Designing an antibody against an Acinetobacter excinuclease

A phenylalanine on a loop, flanked by acidic residues and near a helix bearing basic ones, marks this site on an Acinetobacter excinuclease. The binder is an antibody Fv. All structures and binding effects here are computed, not measured.

Target, possibly a single domain: MSIQSIKKIVIALALTTSSMASVHAADTIHQFNFQDAVNRAVADGFLDGSVKFYLAGTKSGGKVIEKGLVTNKKTNGFAKSAESSCDHVLRSALIQLQNTAKARGANAVTNLVSFYKSNETRSTTTYDCAKGTAIAGVALKGDIVKF

Starting antibody: VH: QVQLVQSGAEVKKPGSSVKVSCKASGYTLTSRLVHWVRQAPGQGLEWIGYIDLRDGFTEYNQKFKDKATITADESTNTAYMELSSLRSEDTAVYYCARMRVDRDYWGQGTLVTVSS VL: DIQMTQSPSTLSASVGDRVTITCSASSSLASVHWYQQKPGKAPKLLIYTTSNLASGVPARFSGSGSGTEFTLTISSLQPDDFATYYCHQRNTVQYTFGQGTKVEVK

This is the structural model for those sequences.
Amino acid sequence: MSIQSIKKIVIALALTTSSMASVHAADTIHQFNFQDAVNRAVADGFLDGSVKFYLAGTKSGGKVIEKGLVTNKKTNGFAKSAESSCDHVLRSALIQLQNTAKARGANAVTNLVSFYKSNETRSTTTYDCAKGTAIAGVALKGDIVKF
Amino acid sequence: QVQLVQSGAEVKKPGSSVKVSCKASGYTLTSRLVHWVRQAPGQGLEWIGYIDLRDGFTEYNQKFKDKATITADESTNTAYMELSSLRSEDTAVYYCARMRVDRDYWGQGTLVTVSS
Amino acid sequence: DIQMTQSPSTLSASVGDRVTITCSASSSLASVHWYQQKPGKAPKLLIYTTSNLASGVPARFSGSGSGTEFTLTISSLQPDDFATYYCHQRNTVQYTFGQGTKVEVK
Repeated sequence: MSIQSIKKIVIALALTTSSMASVHAADTIHQFNFQDAVNRAVADGFLDGSVKFYLAGTKSGGKVIEKGLVTNKKTNGFAKSAESSCDHVLRSALIQLQNTAKARGANAVTNLVSFYKSNETRSTTTYDCAKGTAIAGVALKGDIVKF
Repeated sequence: QVQLVQSGAEVKKPGSSVKVSCKASGYTLTSRLVHWVRQAPGQGLEWIGYIDLRDGFTEYNQKFKDKATITADESTNTAYMELSSLRSEDTAVYYCARMRVDRDYWGQGTLVTVSS
Repeated sequence: DIQMTQSPSTLSASVGDRVTITCSASSSLASVHWYQQKPGKAPKLLIYTTSNLASGVPARFSGSGSGTEFTLTISSLQPDDFATYYCHQRNTVQYTFGQGTKVEVK
């Protein structure tokens, strides 16, 4: 085996190691049921049920008090499943949205979309959660509305 | 209804650890969170953290992240809190609680005394 | 973290007095909760979401406020009301309590 062949192997191994490291650091986008997560947050006492949450395309009408409100939340996801960590980080986002809506005299958040890295993703049933090795994150955008 | 029963009082030496238990009974149909709160003698209430009994997810007050370890056994509806490297300032009553929006359930408290 | 500061820390009052306790937050809050605690007992939820009475709480208790300033009021103090009162916030996952207000007999 020549010295030139050994150098090529070493370079190839270094490149593959760097590629594998980059892949392991990348976030994975998960979709989970939105209404189930809201219902759990109410049952756990984080939400009081006075503010209703509607994904885009599922509720129309009402007086828009604030349009396009963004919330972006993260939590420690290390050694935890995506389902568990994403549920708990969505809870943080819903708490903030409830508190903002109540402070504005409103009773709903409508036209909710996922807003990961400022990209809108519309679903009538799910929310997006980004899960990496250490961190889970949820970003939502919606309208504060009074019915 | 829902009852929270905690383990008995503990007297510990500095540098040791203690594990307090909190057994929930009664109706827990949809909510599985157990919170821990401490109160040092003559002092106010401090939130330590919670555990979700469904999946073991924990959230901690940053002040207590290196002091307290919250665990649970879902099969017995029991939460545990272990305090490590005890010091005299860890002397307090430790409460477990189920915190709903309009109604709370609190354990009776567990006095942990840390003295030489 | 959100800091909550109660005023006064100690209050001397007589039966029949109107008692007012304030809670100031370091950041704007949507709501606060109020707890009553007697010596040797666990805290008892008194007011939830700023102004709603918890089950079994007498009507002489009321809560109000918004933004950074919140108030617990006892309209006519009764012997059972000598206790320590705490405001509490759940507007983040990092829960905090006020330092407490002891209401004691004059």

H: and L: mark the antibody's heavy and light chains, each numbered sequentially, and unprefixed residues belong to the target. Each step edits the current lead, the best design so far, and is compared with it.

1. What does H:L33N + H:Y50A do to the starting design? Predicted binding is sharply reduced. Originally, H:Leu33 in CDR-H1 rests against Asp44 and Phe46, while H:Tyr50 in CDR-H2 touches Phe46 and hydrogen-bonds to His88. The variant has no reliable pose, so its contacts are unknown. Stripping nonpolar cover from Phe46 is a plausible cause. The starting design stays.

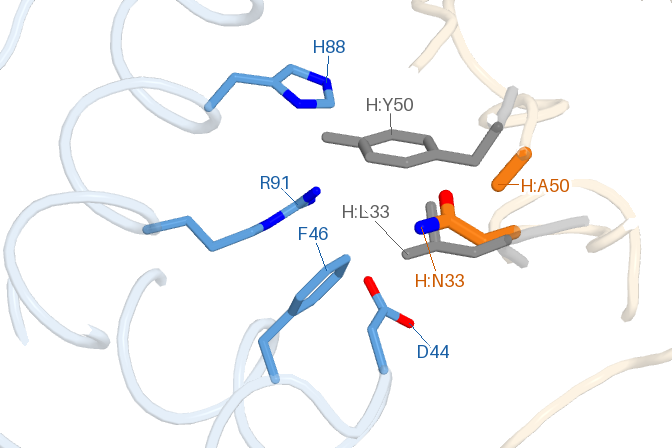
H:L33N + H:Y50A near Asp44, Phe46, His88 and Arg91, with old side chains gray, new ones orange and target residues blue. Dashes in these pictures mark polar contacts in a single prediction; only those that persist from model to model count as bonds in the text.

2. How does H:L33N + H:T58D + L:A30Q fare? It is expected to hurt badly, and again the antibody cannot be placed with confidence. H:Thr58 has no lasting contact to lose, whereas L:Ala30 in CDR-L1 lies against Asn99. Sharing H:L33N with step 1 casts suspicion on replacing that leucine with a polar amide, though the edit is never tested alone. All three are dropped.

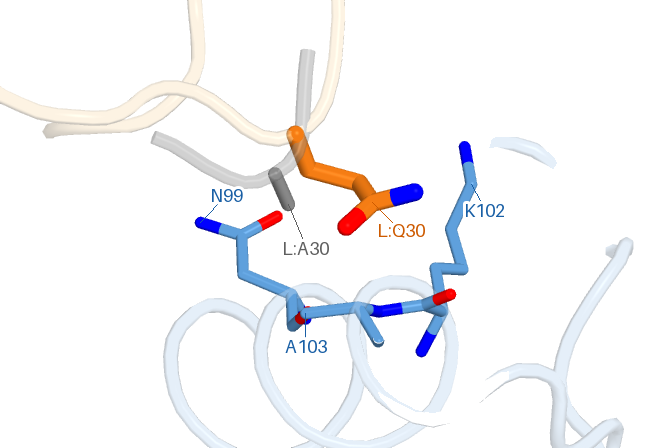
L:A30Q beside Asn99, Lys102 and Ala103.

3. What follows from L:L29I + L:V93L + L:Y95W? The modelled interface improves. In CDR-L3, L:Val93 only grazes Ser92 and Ile95, but the longer leucine reaches Phe46. L:Trp95 keeps the tyrosine's contact with that ring and offers a broader aromatic face. L:Ile29, like its predecessor, makes no steady contact, and the H:Gly56 backbone gains a hydrogen bond to Lys80. Fuller enclosure of Phe46 may explain the gain. This becomes the current lead.

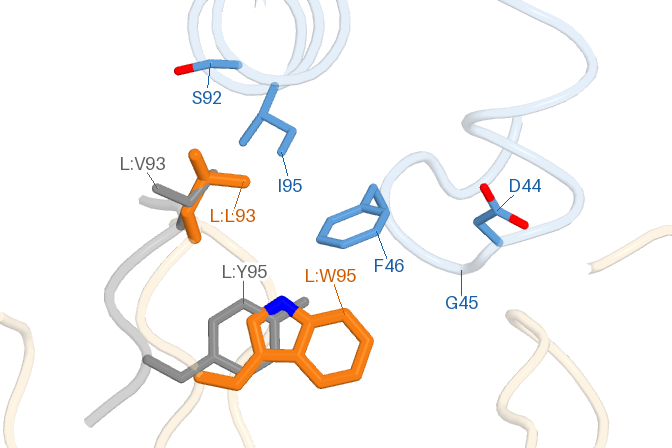
L:V93L + L:Y95W around Gly45, Phe46, Ser92 and Ile95.

4. Does H:R54K + H:M99L + L:L93I change anything? Predicted binding is essentially unchanged. Lysine gives up both H:Arg54's salt bridge with Asp87 and its unfavorable proximity to Arg40, which may cancel out. H:Leu99 skims the Asp44 loop much as methionine does. L:Ile93 adds Arg91 and Ile95 to its Phe46 contact, with no net benefit for the set. The current lead stands.

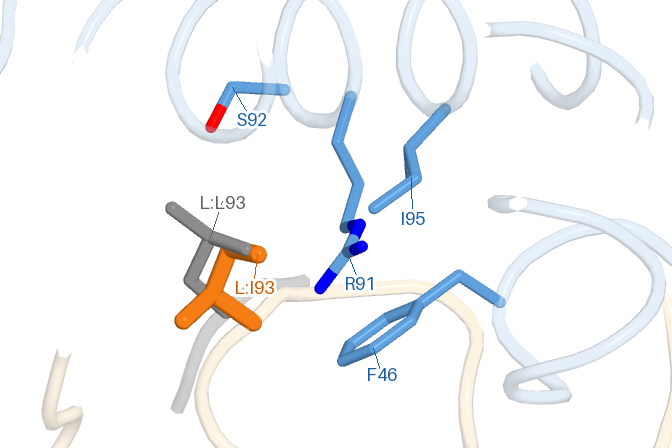
L:L93I among Phe46, Arg91, Ser92 and Ile95.

5. What is the effect of H:V101R + L:T92S? Predicted affinity increases. H:Val101 in CDR-H3 leans on Asp48. Arginine also reaches Val42, hydrogen-bonds to the Asp48 backbone and pairs its own backbone with that of Ala43. A long side chain with a hydrogen-donating tip seems suited to this loop. L:Ser92, like the threonine, stays marginal. L:Ala30 picks up Gln98 and L:Arg90 meets Gly45, while L:Leu93 leaves Phe46. Both edits are carried forward.

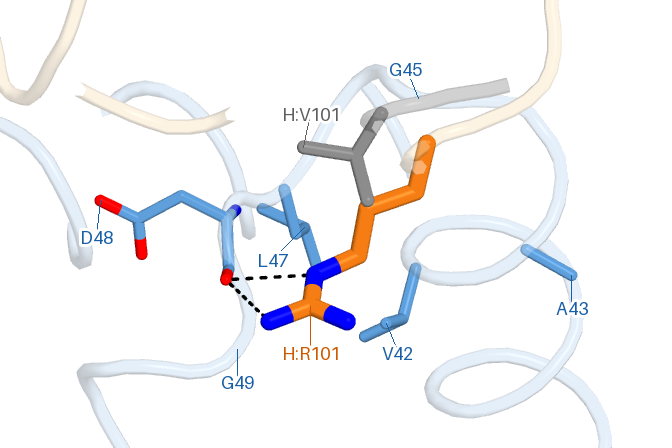
H:V101R alongside Val42, Ala43, Gly45 and Asp48.

6. Where does H:F57M + L:S31D + L:S92T take the design? Computed binding goes down steeply. H:Phe57 in CDR-H2 sits against His88, and methionine keeps that contact while spreading to Lys80, Ser84 and Ser85. L:Ser31 rests on Asp48, so aspartate there brings negative charges together. L:Thr92 remains peripheral, and L:Ala30 loses Gln98. Repulsion, loss of the aromatic ring or both may outweigh the added contacts. Nothing is kept.

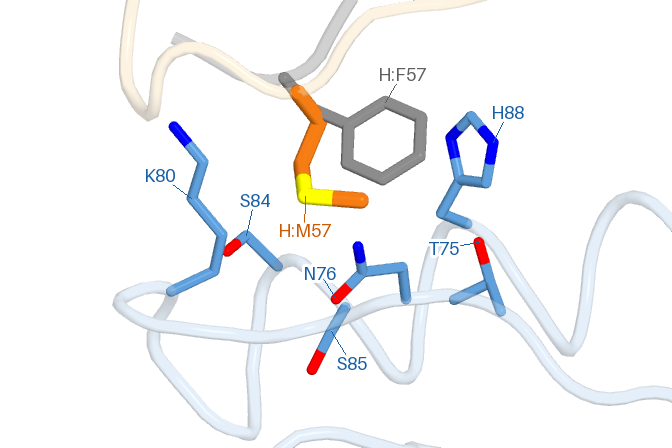
H:F57M near Lys80, Ser84, Ser85 and His88.

7. What happens with H:F57G + H:R101L? The modelled interface deteriorates. Glycine has no side chain to lay against His88. H:Leu101 retains Val42, Asp48 and the backbone pairing with Ala43, and adds Gly45, but its hydrocarbon tip cannot hydrogen-bond to the Asp48 backbone. Either loss could matter, and the current lead is retained.

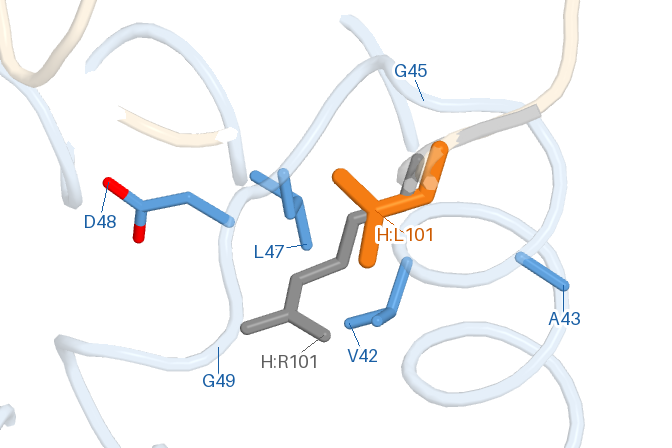
H:R101L beside Val42, Ala43, Gly45 and Asp48.

8. What about H:R101V + L:W95Y, which restores two starting residues? Predicted affinity decreases. Valine only brushes Val42, Gly45 and Leu47, without the arginine's hydrogen bonds, while L:Tyr95 still touches Phe46. The clearer contact change is at H:101, which fits step 5, although the smaller ring may contribute too. The arginine and tryptophan stay.

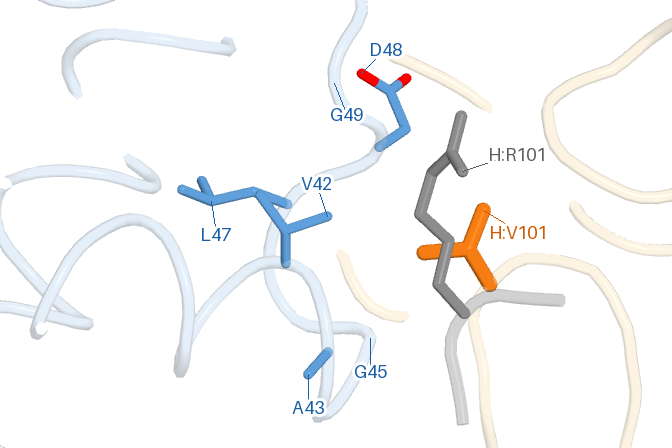
H:R101V near Val42, Gly45, Leu47 and Asp48.

9. How does CDR-H2 respond to H:D55A + H:G56R? The pair is expected to hurt. Alanine still touches Ser84 but cannot accept the hydrogen bond that H:Asp55 does. H:Arg56 loses the glycine's backbone bond to Lys80 and finds no steady partner, perhaps because this turn needs glycine's flexibility. L:Arg90 also slips off Gly45. Neither edit is adopted.

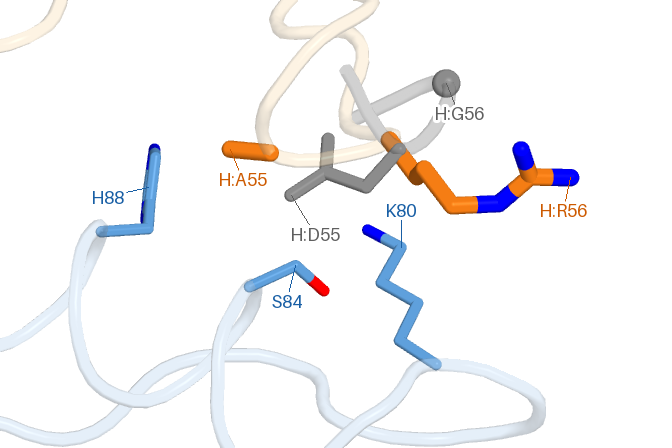
H:D55A + H:G56R by Lys80, Ser84 and His88.

10. What comes of H:G56E + H:F57N + L:R90H? Predicted binding is greatly reduced. Glutamate also forfeits the H:Gly56 bond to Lys80. H:Asn57 hydrogen-bonds to Lys80 and still touches His88, and L:His90 trades packing on Gly45 for a bond to its backbone. H:Arg101 loses its bond to the Asp48 backbone. With either charge at H:56 accompanying a decline, backbone shape may matter more than charge. The set is discarded.

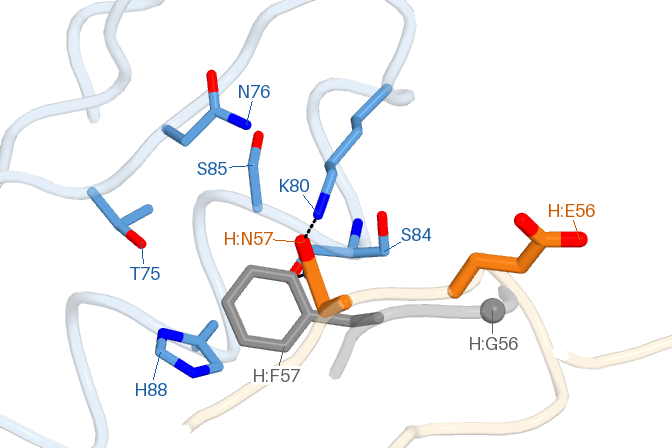
H:G56E + H:F57N facing Lys80, Ser84 and His88.

11. And H:D55T + L:N91Q + L:W95I? Computed binding stays about level. L:Gln91 keeps the asparagine's backbone bond to Asn99 and adds bonds to Gln98 and the Phe46 backbone, while the L:Ala30 backbone also bonds to Asn99. L:Ile95 still meets Phe46, so a ring may not be essential there. H:Thr55 touches Ser84 without a hydrogen bond, H:Arg101 loses its bond to Asp48, and H:Arg54 moves clear of Arg40. Gains and losses seem to balance, and the current lead remains.

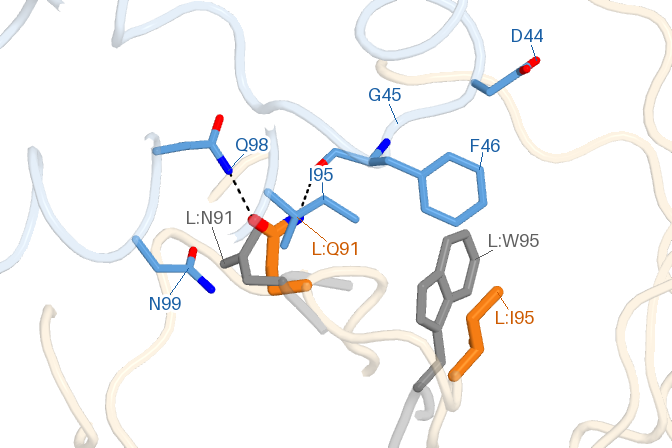
L:N91Q + L:W95I around Phe46, Ile95, Gln98 and Asn99.

12. What does H:Y50R + L:R90G + L:S92V bring? Computed binding goes down. In the current lead, H:Tyr50 lies against Phe46 and hydrogen-bonds to Arg91. Arginine keeps the Phe46 contact but sets a positive charge beside Arg91, a likely penalty. L:Gly90 only grazes Gly45, where the arginine sat snugly, and L:Val92 stays marginal. A new bond from the L:Ala30 backbone to Lys102 is not enough, and the edits are set aside.

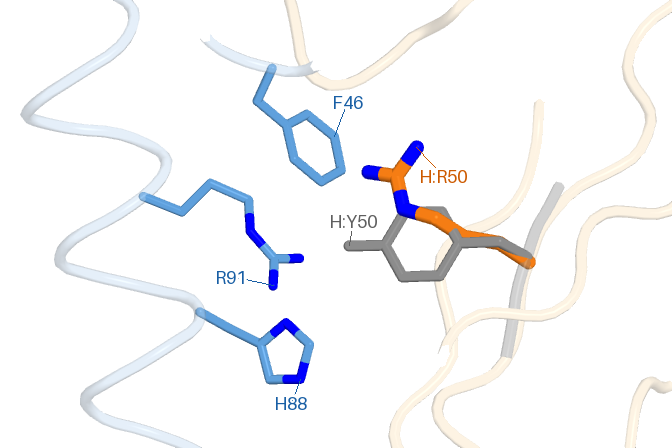
H:Y50R beside Phe46, His88 and Arg91.

13. How does H:F57E + H:R100I + L:T49H turn out? Predicted affinity falls. H:Glu57 gains a salt bridge with Lys80 and a hydrogen bond to Ser84 but abandons His88. Nonpolar H:Ile100 cannot keep the arginine's bond to the Ala43 backbone, and neighboring H:Arg101 lets go of Val42 and Ala43. L:His49 in CDR-L2 touches Asp48 as threonine does. A loosened CDR-H3 may cost more than the salt bridge supplies. The current lead holds.

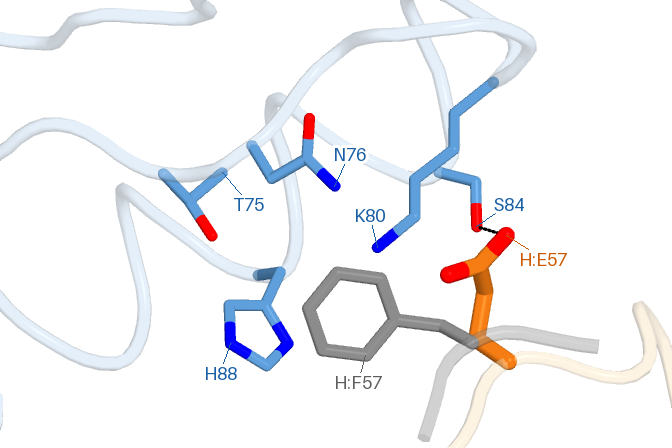
H:F57E near Lys80, Ser84 and His88.

14. What results from H:L29F + H:R32Y + L:L93E? Predicted binding is improved. L:Leu93 only skims Ser92 and Ile95, whereas glutamate forms a salt bridge with Arg91 and both touches and hydrogen-bonds to Ser92. Neither CDR-H1 position has a steady contact before or after, though indirect effects are possible. H:Arg54 gains a salt bridge with Asp44, while H:Asp52 comes unfavorably close to that same acid. Charge pairing at Arg91 is the most direct explanation, but it is not isolated. All three edits are kept.

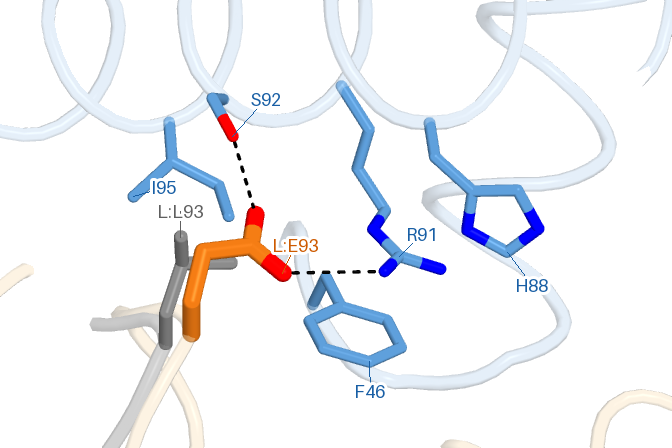
L:L93E among Phe46, Arg91, Ser92 and Ile95.

The best design is the one from step 14. It carries H:L29F + H:R32Y + H:V101R + L:L29I + L:T92S + L:V93E + L:Y95W, and its predicted binding is far better than at the start, with a confidently modelled interface.

Final antibody: VH: QVQLVQSGAEVKKPGSSVKVSCKASGYTFTSYLVHWVRQAPGQGLEWIGYIDLRDGFTEYNQKFKDKATITADESTNTAYMELSSLRSEDTAVYYCARMRRDRDYWGQGTLVTVSS VL: DIQMTQSPSTLSASVGDRVTITCSASSSIASVHWYQQKPGKAPKLLIYTTSNLASGVPARFSGSGSGTEFTLTISSLQPDDFATYYCHQRNSEQWTFGQGTKVEVK

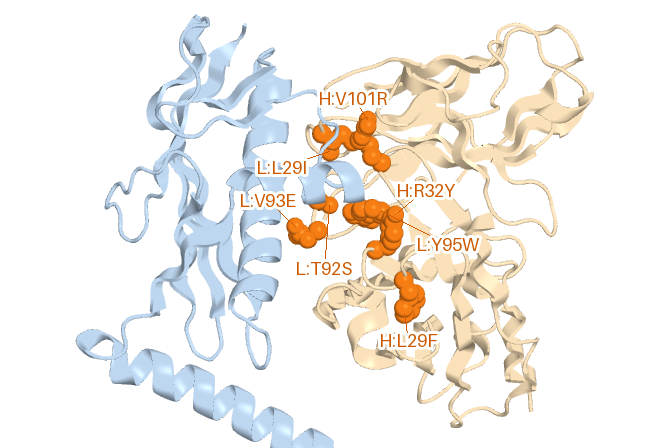
The whole final complex, with the target pale blue, the antibody pale orange and side chains that differ from the start as orange spheres.

What does this target want from a binder? Since edits always come in groups, the advice rests on patterns. The predictions favor surrounding Phe46 with nonpolar or aromatic side chains, here H:Leu33, H:Tyr50 and L:Trp95. Along the stretch from Val42 to Asp48 they favor long, basic residues: H:Arg100 bridges to Asp44, and H:Arg101 lies on Val42 and Asp48 while pairing backbones with Ala43.

On the helix, they favor an acid at L:93 for Arg91 and Ser92, and an amide at L:91, whose backbone bonds to Asn99. In CDR-H2 they favor a small polar residue at H:55 by Ser84, glycine at H:56 and a ring at H:57 against His88, since every set replacing that glycine or phenylalanine fares worse.

They argue against asparagine at H:33, an acid at L:31 beside Asp48, a positive charge at H:50 beside Arg91, and swapping the arginines at H:100 and H:101 for aliphatic residues. Extra contacts alone are no guarantee of better predicted binding, especially when established ones are lost.